User: How can an antibody grip a surface that mixes exposed hydrophobic side chains with acidic groups and glycine-bearing loops? The target is a DUF6984 family protein from Flavobacteriaceae.

Target sequence: MEAKRDLKIEEYQLLENMLKELKEYDFNLNELKVVDMLDGGMGSLYIVNALKTREERKMNKAIIEKQFYDVDDVPISVSINIDTDGNLFELDIWRVDFNPIINFPKYP

Starting Fv: VH: QVQLQQSGAELVKPGASVKLSCKASGYTFADYDIYWVKQRPGQGLEWIGEIKPQFGSSNFNEKFKSKATLTVDKSSSTAYMQLSSLTSEDSAVYYCTRGRPGLYWGQGTLVTVSA VL: DIQMTQSPASLSVSVGETVTITCRASENVSFLLAWYQQKQGKSPQLLVYAVYYLADGVPSRFSGSGSGTQYSLKINSLQSEDFGSYYCQHLHRLPYTFGGGTKLEIK

Structure prediction before any mutation:
């Protein structure tokens, strides 16, 4: 199991910029802990909750999704998912050719 | 070479349970999700659910949430699906595949539910 | 859940003809759409991923197109080995549902 850690600056920036497009959600990103998801080098993150373990949580839905392109123009899909309590659950990153991402997606 | 080797055909009685296996080789098992797919004779494909070996966590198509239970044994690189309270509607071939998308598929396991 | 409506359900065609199979999603699935071929008695095989990209070993007579909620698989100059069933699947949001399938039969 990968250890939990703080967000990297590029991860914080991606989350913050994507969430700014949503007026109905107000998430505090400053104290978030994440776990690197083992997903073939895609860069996805599980977002830790202080009150519930992953086993106690259930995924609900993506609240925003965006399409990006890696440096070699292969599409990357990025989604921010919440759990059934409405808390941040995952940052899901998927490079469509199944290869590891080359560069972490940056919001323009 | 990636391979998904599924367990052999099952003939079971209504009301029983069955546990199907899917042994993975040729890649790091924990790095990829395993999806399960149902196909009744002469019918299309139905996505049952997924399991993430890293966390042991599952997500299901709601239709199968009370029917199927997914587990993994990381030490043997094997995924399992248990089907409970079997009825004739559960008679099908069941596939495992390494998603997303289904590039590698197991050969399928035929389950026949017969009185 | 995102519903995938695939048409036609079956199609009788001759070798050498061009075939188009359509898949409609109830919501935008972006570019996260795959096509599979299944020959009788065999496991499904990936043909196309991310709308446009051919899986390794897939002949160039296959092509994918579409965006948003409307997607198509085209087979140019159909060969005898192309008969079988075809399925679309979205990979956008859980659950990752399949279309109902298209059975491609020799006329």
């Amino acid at each position: 199991m990968e250890a939990k850690r703080d967000l990297k600056i590029e991860e914080y920036q991606l989350l913050e910029n994507m969430l700014k497009e949503l007026k109905e959600y107000d998430f505090n990103l400053n104290e978030l802990k994440v776990v690197d998801m083992l997903d073939g080098g895609m860069g996805s993150l599980y977002i830790v909750n202080a009150l519930k373990t992953r086993e106690e949580r259930k995924m609900n839905k993506a609240i925003i999704e965006k399409q990006f392109y890696d440096v070699d123009d292969v599409p990357i899909s990025v989604s921010i998912n919440i759990d059934t309590d409405g808390n941040l659950f995952e940052l899901d990153i998927w490079r469509v050719d199944f290869n590891p991402i080359i560069n972490f997606p940056k919001y323009p | 070479q990636v391979q998904l080797q599924q367990s052999g055909a099952e003939l079971v009685k209504p009301g029983a349970s069955v546990k199907l296996s899917c042994k993975a080789s040729g890649y790091t098992f924990a790095d990829y999700d395993i999806y399960w797919v149902k196909q009744r004779p002469g019918q299309g494909l139905e996505w049952i659910g997924e399991i993430k070996p890293q966390f042991g966590s599952s997500n299901f198509n709601e239709k199968f949430k009370s029917k199927a239970t997914l587990t993994v044994d990381k030490s043997s690189s094997t995924a399992y699906m248990q089907l409970s309270s079997l009825t004739s509607e559960d008679s099908a071939v069941y596939y495992c595949t390494r998603g997303r998308p289904g590039l590698y598929w197991g050969q399928g396991t035929l389950v026949t539910v017969s009185a | 859940d995102i519903q995938m409506t695939q048409s036609p359900a079956s199609l009788s065609v001759s070798v050498g003809e061009t075939v188009t199979i359509t898949c409609r999603a109830s919501e935008n699935v972006s570019f996260l759409l795959a096509w599979y071929q299944q020959k009788q008695g065999k496991s499904p095989q990936l043909l196309v991923y991310a709308v446009y990209y051919l899986a390794d070993g897939v002949p160039s007579r296959f092509s994918g197109s579409g965006s948003g909620t409307q997607y198509s698989l085209k087979i140019n100059s159909l060969q005898s080995e192309d008969f079988g069933s075809y399925y679309c699947q979205h990979l956008h949001r859980l659950p990752y549902t399949f279309g109902g399938g298209t059975k491609l039969e020799i006329k």

Model: It has to cover nonpolar patches while giving buried polar groups suitable partners. All structures and binding effects here are computed, and none is measured. Numbering is sequential along each chain. Binder residues carry VH or VL, and unprefixed residues belong to the target. Each trial modifies the best design so far, the incumbent.

User: What is the net effect of VH Y32S, VH P101V and VL Y49G?

Model: No net effect is predicted, so the starting design stays. The serine gives up packing on G40, and the glycine loses V96, D97 and F98. The valine in CDR-H3 adds W94 while keeping F98, and VL Y53 reaches V96, which may compensate.

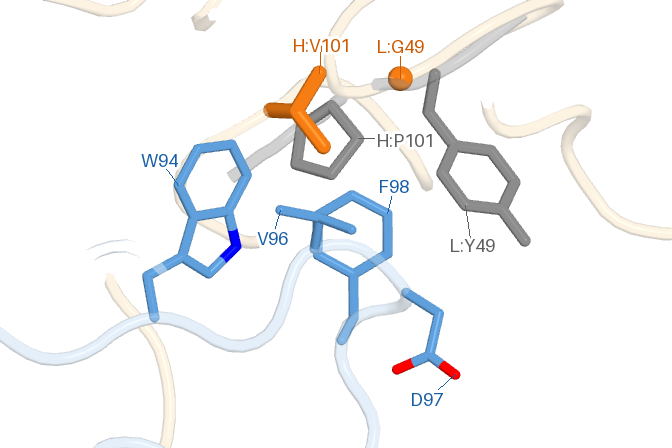
VH P101V and VL Y49G near W94, V96, D97 and F98, with old side chains gray, new ones orange and target residues blue. Dashes in these pictures mark polar contacts in a single prediction; only those that persist from model to model count as bonds in the text.

User: Can VL Y53R with VL A55L out-bind the incumbent?

Model: No, the predictions tie, and neither replacement is kept. In CDR-L2, the arginine only grazes D73, V74 and P75, much as tyrosine grazes P75. The leucine gains packing on F98, but VL L94 loses M59.

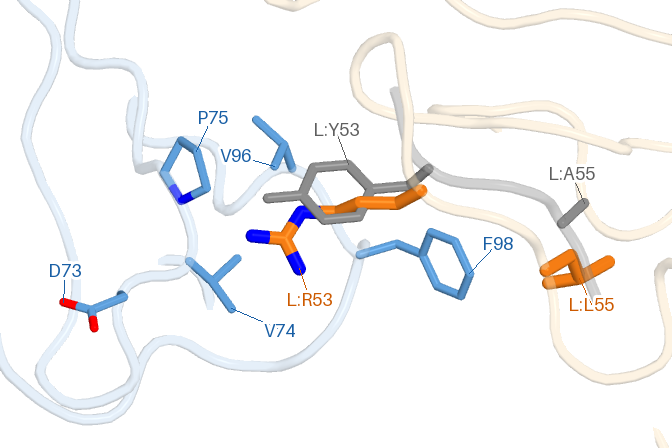
VL Y53R and VL A55L with D73, P75 and F98.

User: Does VH F55W with VH P101L make a better binder?

Model: Yes, it is predicted to be better and becomes the incumbent. The larger CDR-H2 ring keeps M37 and R54 and trades M1 for Y46. The leucine packs on D97 as well as F98. VH R100 gains F98 while VH L103 and VL Y49 lose it, and VH S57 loses its hydrogen bond to R54. Fuller coverage by the larger side chains may explain the gain, though neither is tested alone.

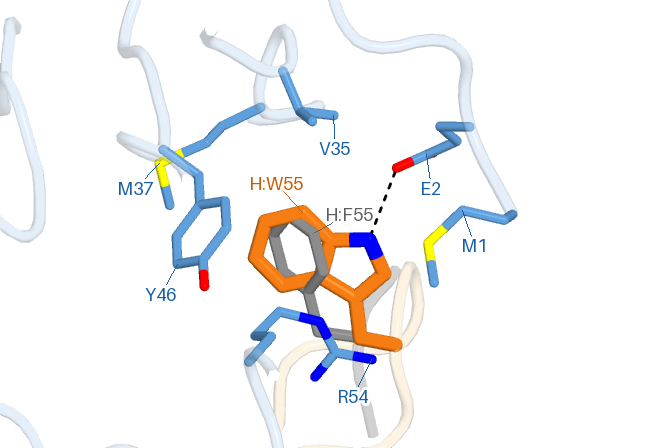
VH F55W with M1, M37, Y46 and R54.

User: Does the variant with VL A50D and VL L91F lose affinity?

Model: Yes, predicted affinity falls sharply, with no reliable pose, and both are dropped. In the incumbent, VL A50 sits against V96 and VL L91 against W94. A carboxylate beside valine could be costly to bury, though the bulkier ring might also contribute.

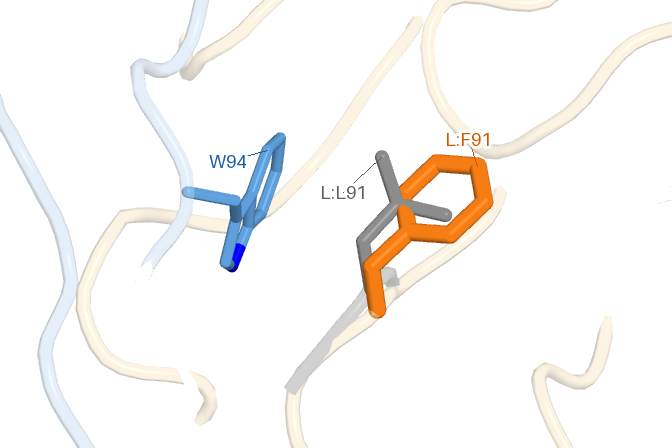
VL L91F beside W94, with the variant laid onto the earlier design's pose.

User: What is the net effect of VH D31Y with VH W55Y?

Model: A large predicted loss, so the incumbent stands. VH D31 in CDR-H1 makes backbone hydrogen bonds with D39 and G40, and VH W55 covers M37, Y46 and R54. The tyrosines might disturb either patch, but the variant's placement is too uncertain to say which.

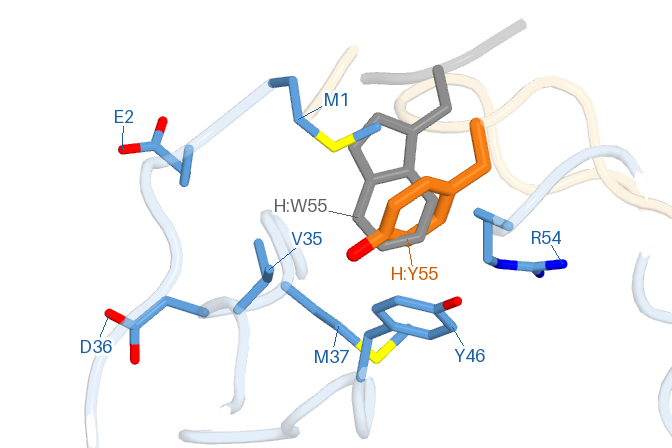
VH W55Y with M37, Y46 and R54.

User: Can VH Y32I with VL S30I out-bind the incumbent?

Model: No, it falls short in the prediction and is set aside. VH I32 packs on G40 and F98 as the tyrosine does. VL I30 in CDR-L1 brushes E65, Q67 and S77, where serine brushes only E65. These contacts leave the loss unexplained.

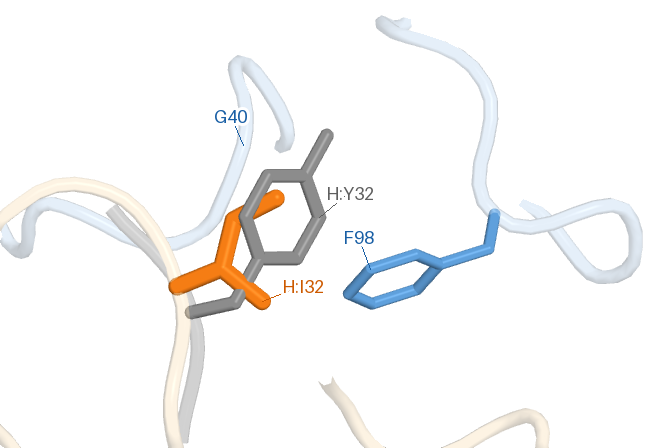
VH Y32I with G40 and F98.

User: Is the version with VH R100N and VL L32M a better binder?

Model: No, it is predicted to be far poorer, with no dependable complex, and is discarded. VH R100 forms a salt bridge with D92 and lies against W94 and F98. Asparagine lacks both that charge and that reach. The methionine may matter too, since it replaces a leucine packed on S77 and W94.

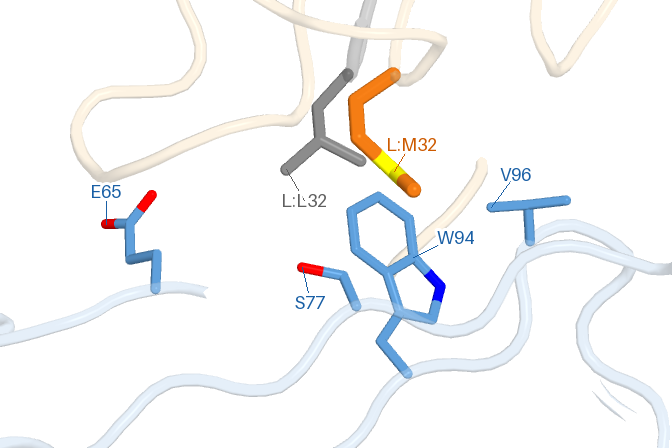
VL L32M with E65, S77, W94 and V96.

User: Do VH Q54W and VL L91V cost affinity?

Model: Yes, the modelled loss is large, and neither is kept. VH Q54 hydrogen-bonds to E2 and the backbone of D36 and L38, while packing on M37 and L38. Tryptophan is unlikely to reproduce that amide network, and the shorter valine may reach W94 less well than leucine. No convincing pose emerges to confirm either idea.

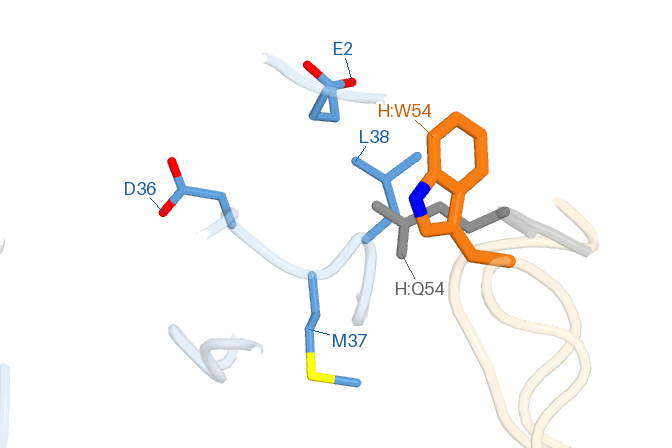
VH Q54W with E2, D36, M37 and L38.

User: What is the net effect of VH Q54R with VL Y49I?

Model: A large net loss is predicted, leaving the incumbent unchanged and the new contacts uncertain. Arginine can donate hydrogen bonds, but may be too long for the glutamine's place beside D36 and L38. The isoleucine also removes a framework ring that rests on V96 and D97.

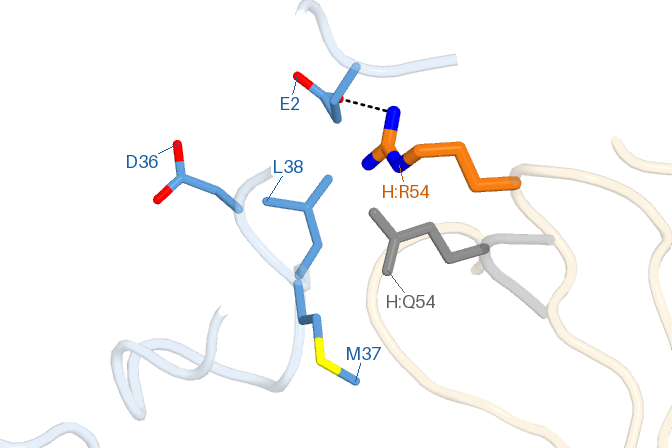
VH Q54R with E2, D36, M37 and L38.

User: Can VH R100S with VL S30F out-bind the incumbent?

Model: No, it is predicted to fall far short, without a trustworthy pose, and is dropped. Serine cannot supply arginine's salt bridge to D92 or its broad contact with W94 and F98. That seems the likelier cause, although phenylalanine adds bulk where VL S30 only skims E65.

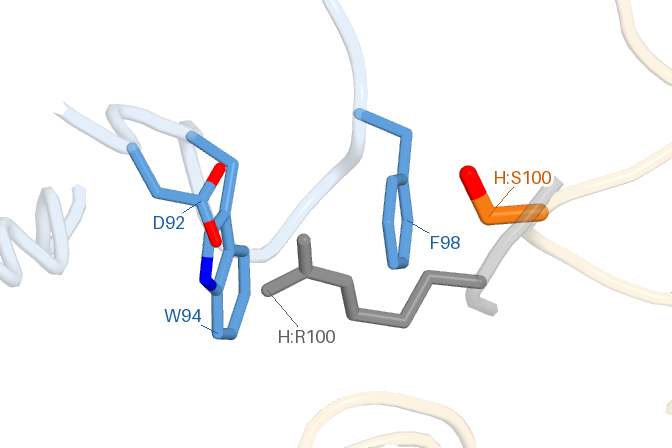
VH R100S with D92, W94 and F98.

User: Does VH L103K with VL L91F give a better binder?

Model: Yes, predicted binding improves, and this is the new incumbent. VH L103 has no lasting contact, whereas lysine hydrogen-bonds to N99 and the D97 backbone, suggesting that this edge suits a long polar donor. VL F91 keeps the contact with W94. VH D33 also gains packing and a backbone hydrogen bond with D39, despite their like charges. Since phenylalanine is accommodated here, VL A50D becomes the main suspect in their earlier pairing.

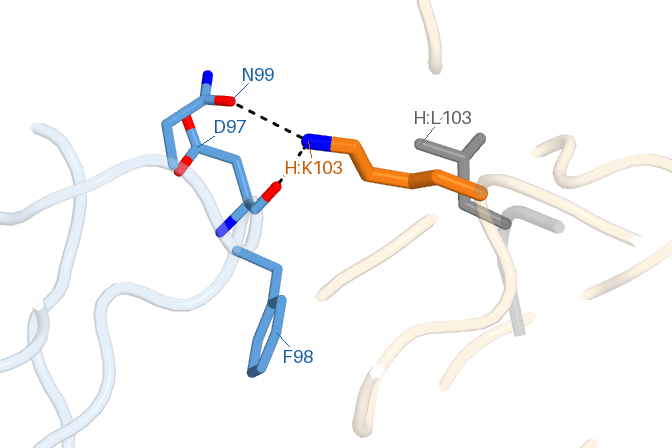
VH L103K with D97, F98 and N99.

User: Is affinity lost with VH W55F, VH S58T and VH L101P?

Model: Yes, predicted affinity drops steeply, and the incumbent stays. Phenylalanine still touches M37 and R54 and adds M1, while VH 58 stays clear of the target either way. Proline keeps F98 but loses D97. VH Y32 loses F98 and VH D33 its hydrogen bond to D39. New contacts from VH K52 to M37 and VL S30 to Q67 apparently cannot compensate.

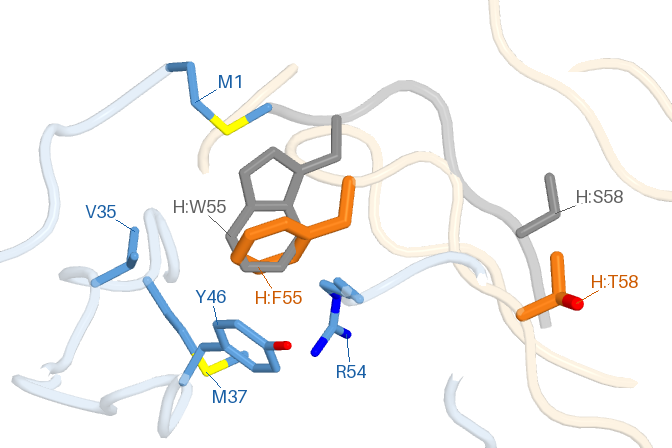
VH W55F and VH S58T, with M1, M37, Y46 and R54.

User: What is the net effect of VH D31E, VL Y49S and VL F91M?

Model: A net loss in predicted binding, so none is retained. Glutamate preserves the backbone bonds to D39 and G40, and methionine still meets W94. Serine, however, scarcely reaches V96 and D97, and VH D33 loses its packing and hydrogen bond with D39. Reduced coverage may contribute, though VL Y49G is tolerated in the first trial's different setting.

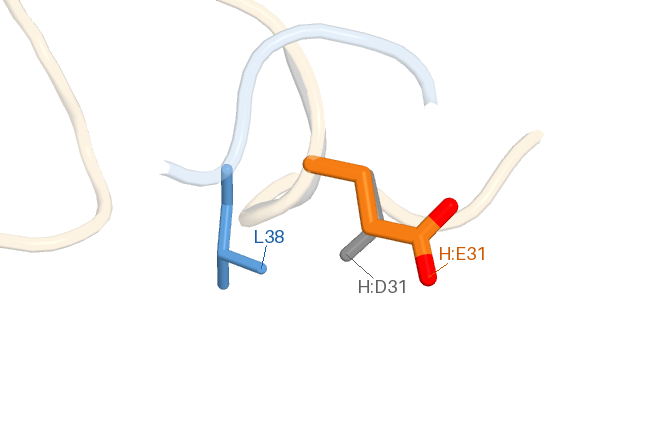
VH D31E near L38.

User: Can VH R100K, VL L32I and VL F91D out-bind the incumbent?

Model: No, the prediction is far worse, and all are dropped. Lysine retains the D92 salt bridge and the packing on W94 and F98, and isoleucine still touches W94. Aspartate loses W94, and VH D33 parts from D39. Swapping a ring for a charge beside tryptophan is a plausible cause, but it is not isolated.

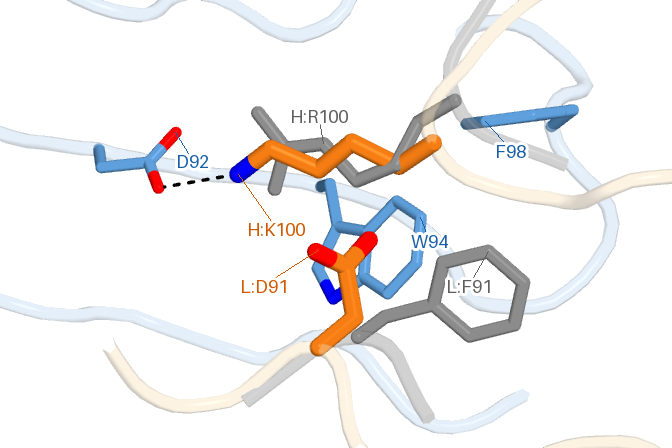
VH R100K and VL F91D with D92, W94 and F98.

User: Is the version with VH A30G, VH S58T and VL Y52D a better binder?

Model: Yes, it is predicted to be better and becomes the incumbent. VH 30 only grazes L38 before and after, and the other two positions make no consistent contact. VH K52 gains a hydrogen bond to the L38 backbone, while VH S57 loses one to R54. Any benefit seems indirect, and the contacts do not identify its source.

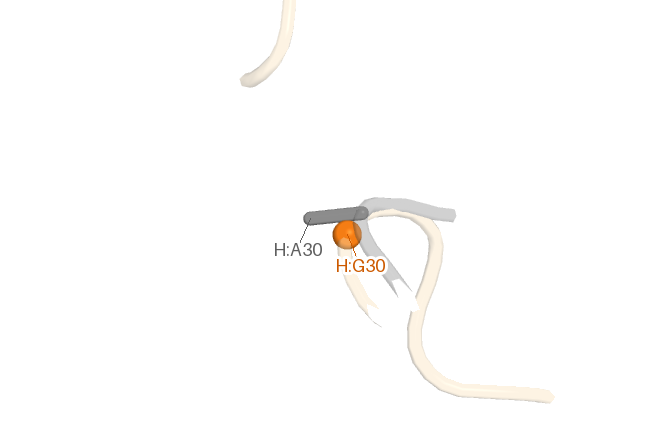
Close-up of VH A30G, with no target residue near enough to be drawn.

User: Do VH W55F, VH L101P and VL Y53R cost affinity?

Model: Yes, a large loss is predicted, and the incumbent holds. Phenylalanine loses the tryptophan's contacts with V35 and Y46, proline loses D97, and VH D33 leaves D39. Arginine trades P75 for V74 and a hydrogen bond to the D73 backbone, and VH S57 regains R54. Both trials that restore the original VH 55 and VH 101 fare badly, which supports the larger residues as a pair.

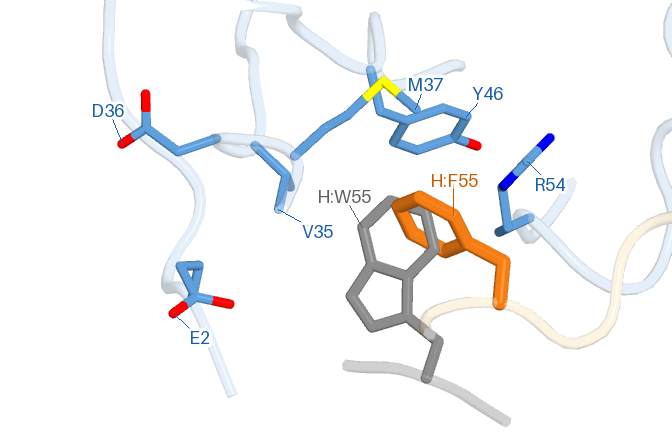
VH W55F with V35, M37, Y46 and R54.

User: What is the net effect of VH Y32F with VH Q54R?

Model: A large predicted loss with no settled pose, so neither is adopted. Phenylalanine keeps the ring that meets G40 and F98, removing only the hydroxyl. Arginine again displaces the amide bonded to the D36 and L38 backbone, making it the likelier cause.

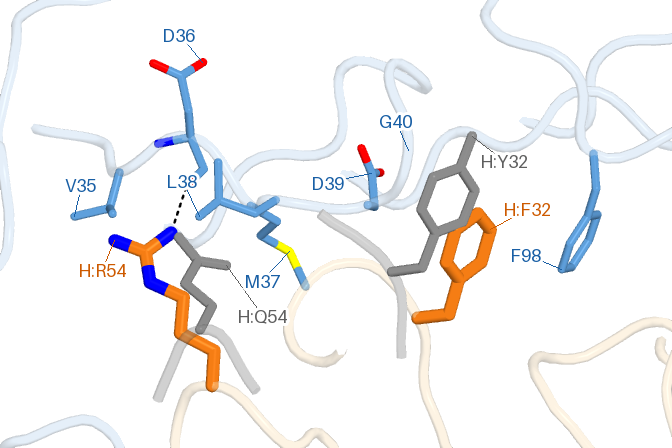
VH Q54R and VH Y32F with D36, L38, G40 and F98.

User: Which design is best overall?

Model: The incumbent, which carries VH A30G, VH F55W, VH S58T, VH P101L, VH L103K, VL Y52D and VL L91F. It is predicted to bind far better than the starting design, with a confidently modelled interface.

Final Fv: VH: QVQLQQSGAELVKPGASVKLSCKASGYTFGDYDIYWVKQRPGQGLEWIGEIKPQWGSTNFNEKFKSKATLTVDKSSSTAYMQLSSLTSEDSAVYYCTRGRLGKYWGQGTLVTVSA VL: DIQMTQSPASLSVSVGETVTITCRASENVSFLLAWYQQKQGKSPQLLVYAVDYLADGVPSRFSGSGSGTQYSLKINSLQSEDFGSYYCQHFHRLPYTFGGGTKLEIK

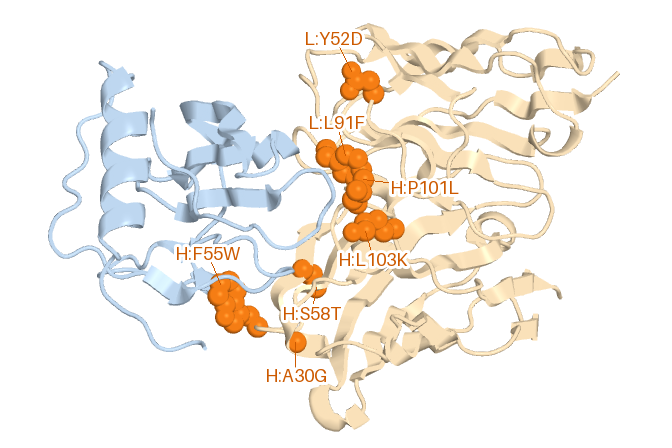
The final complex, with the target pale blue, the binder pale orange and side chains that differ from the start as orange spheres.

User: What does this target want from a binder?

Model: Along V35 to G40, the predictions favor glutamine at VH 54 for backbone hydrogen bonds, tryptophan at VH 55 over M37 and Y46, and VH 31 to 33 lying against D39 and G40. From D92 to N99, they favor arginine at VH 100 for charge and packing, leucine at VH 101 against F98, and lysine at VH 103 as a hydrogen-bond donor. W94 and V96 suit nonpolar or aromatic cover from VL F31, VL L32, VL Y49, VL A50 and VL F91.

The predictions disfavor bulky replacements at VH 54, short neutral ones at VH 100, aspartate at VL 50 or VL 91, and shrinking VH 55 and VH 101 together. Every trial combines replacements, so each single-position preference remains an inference.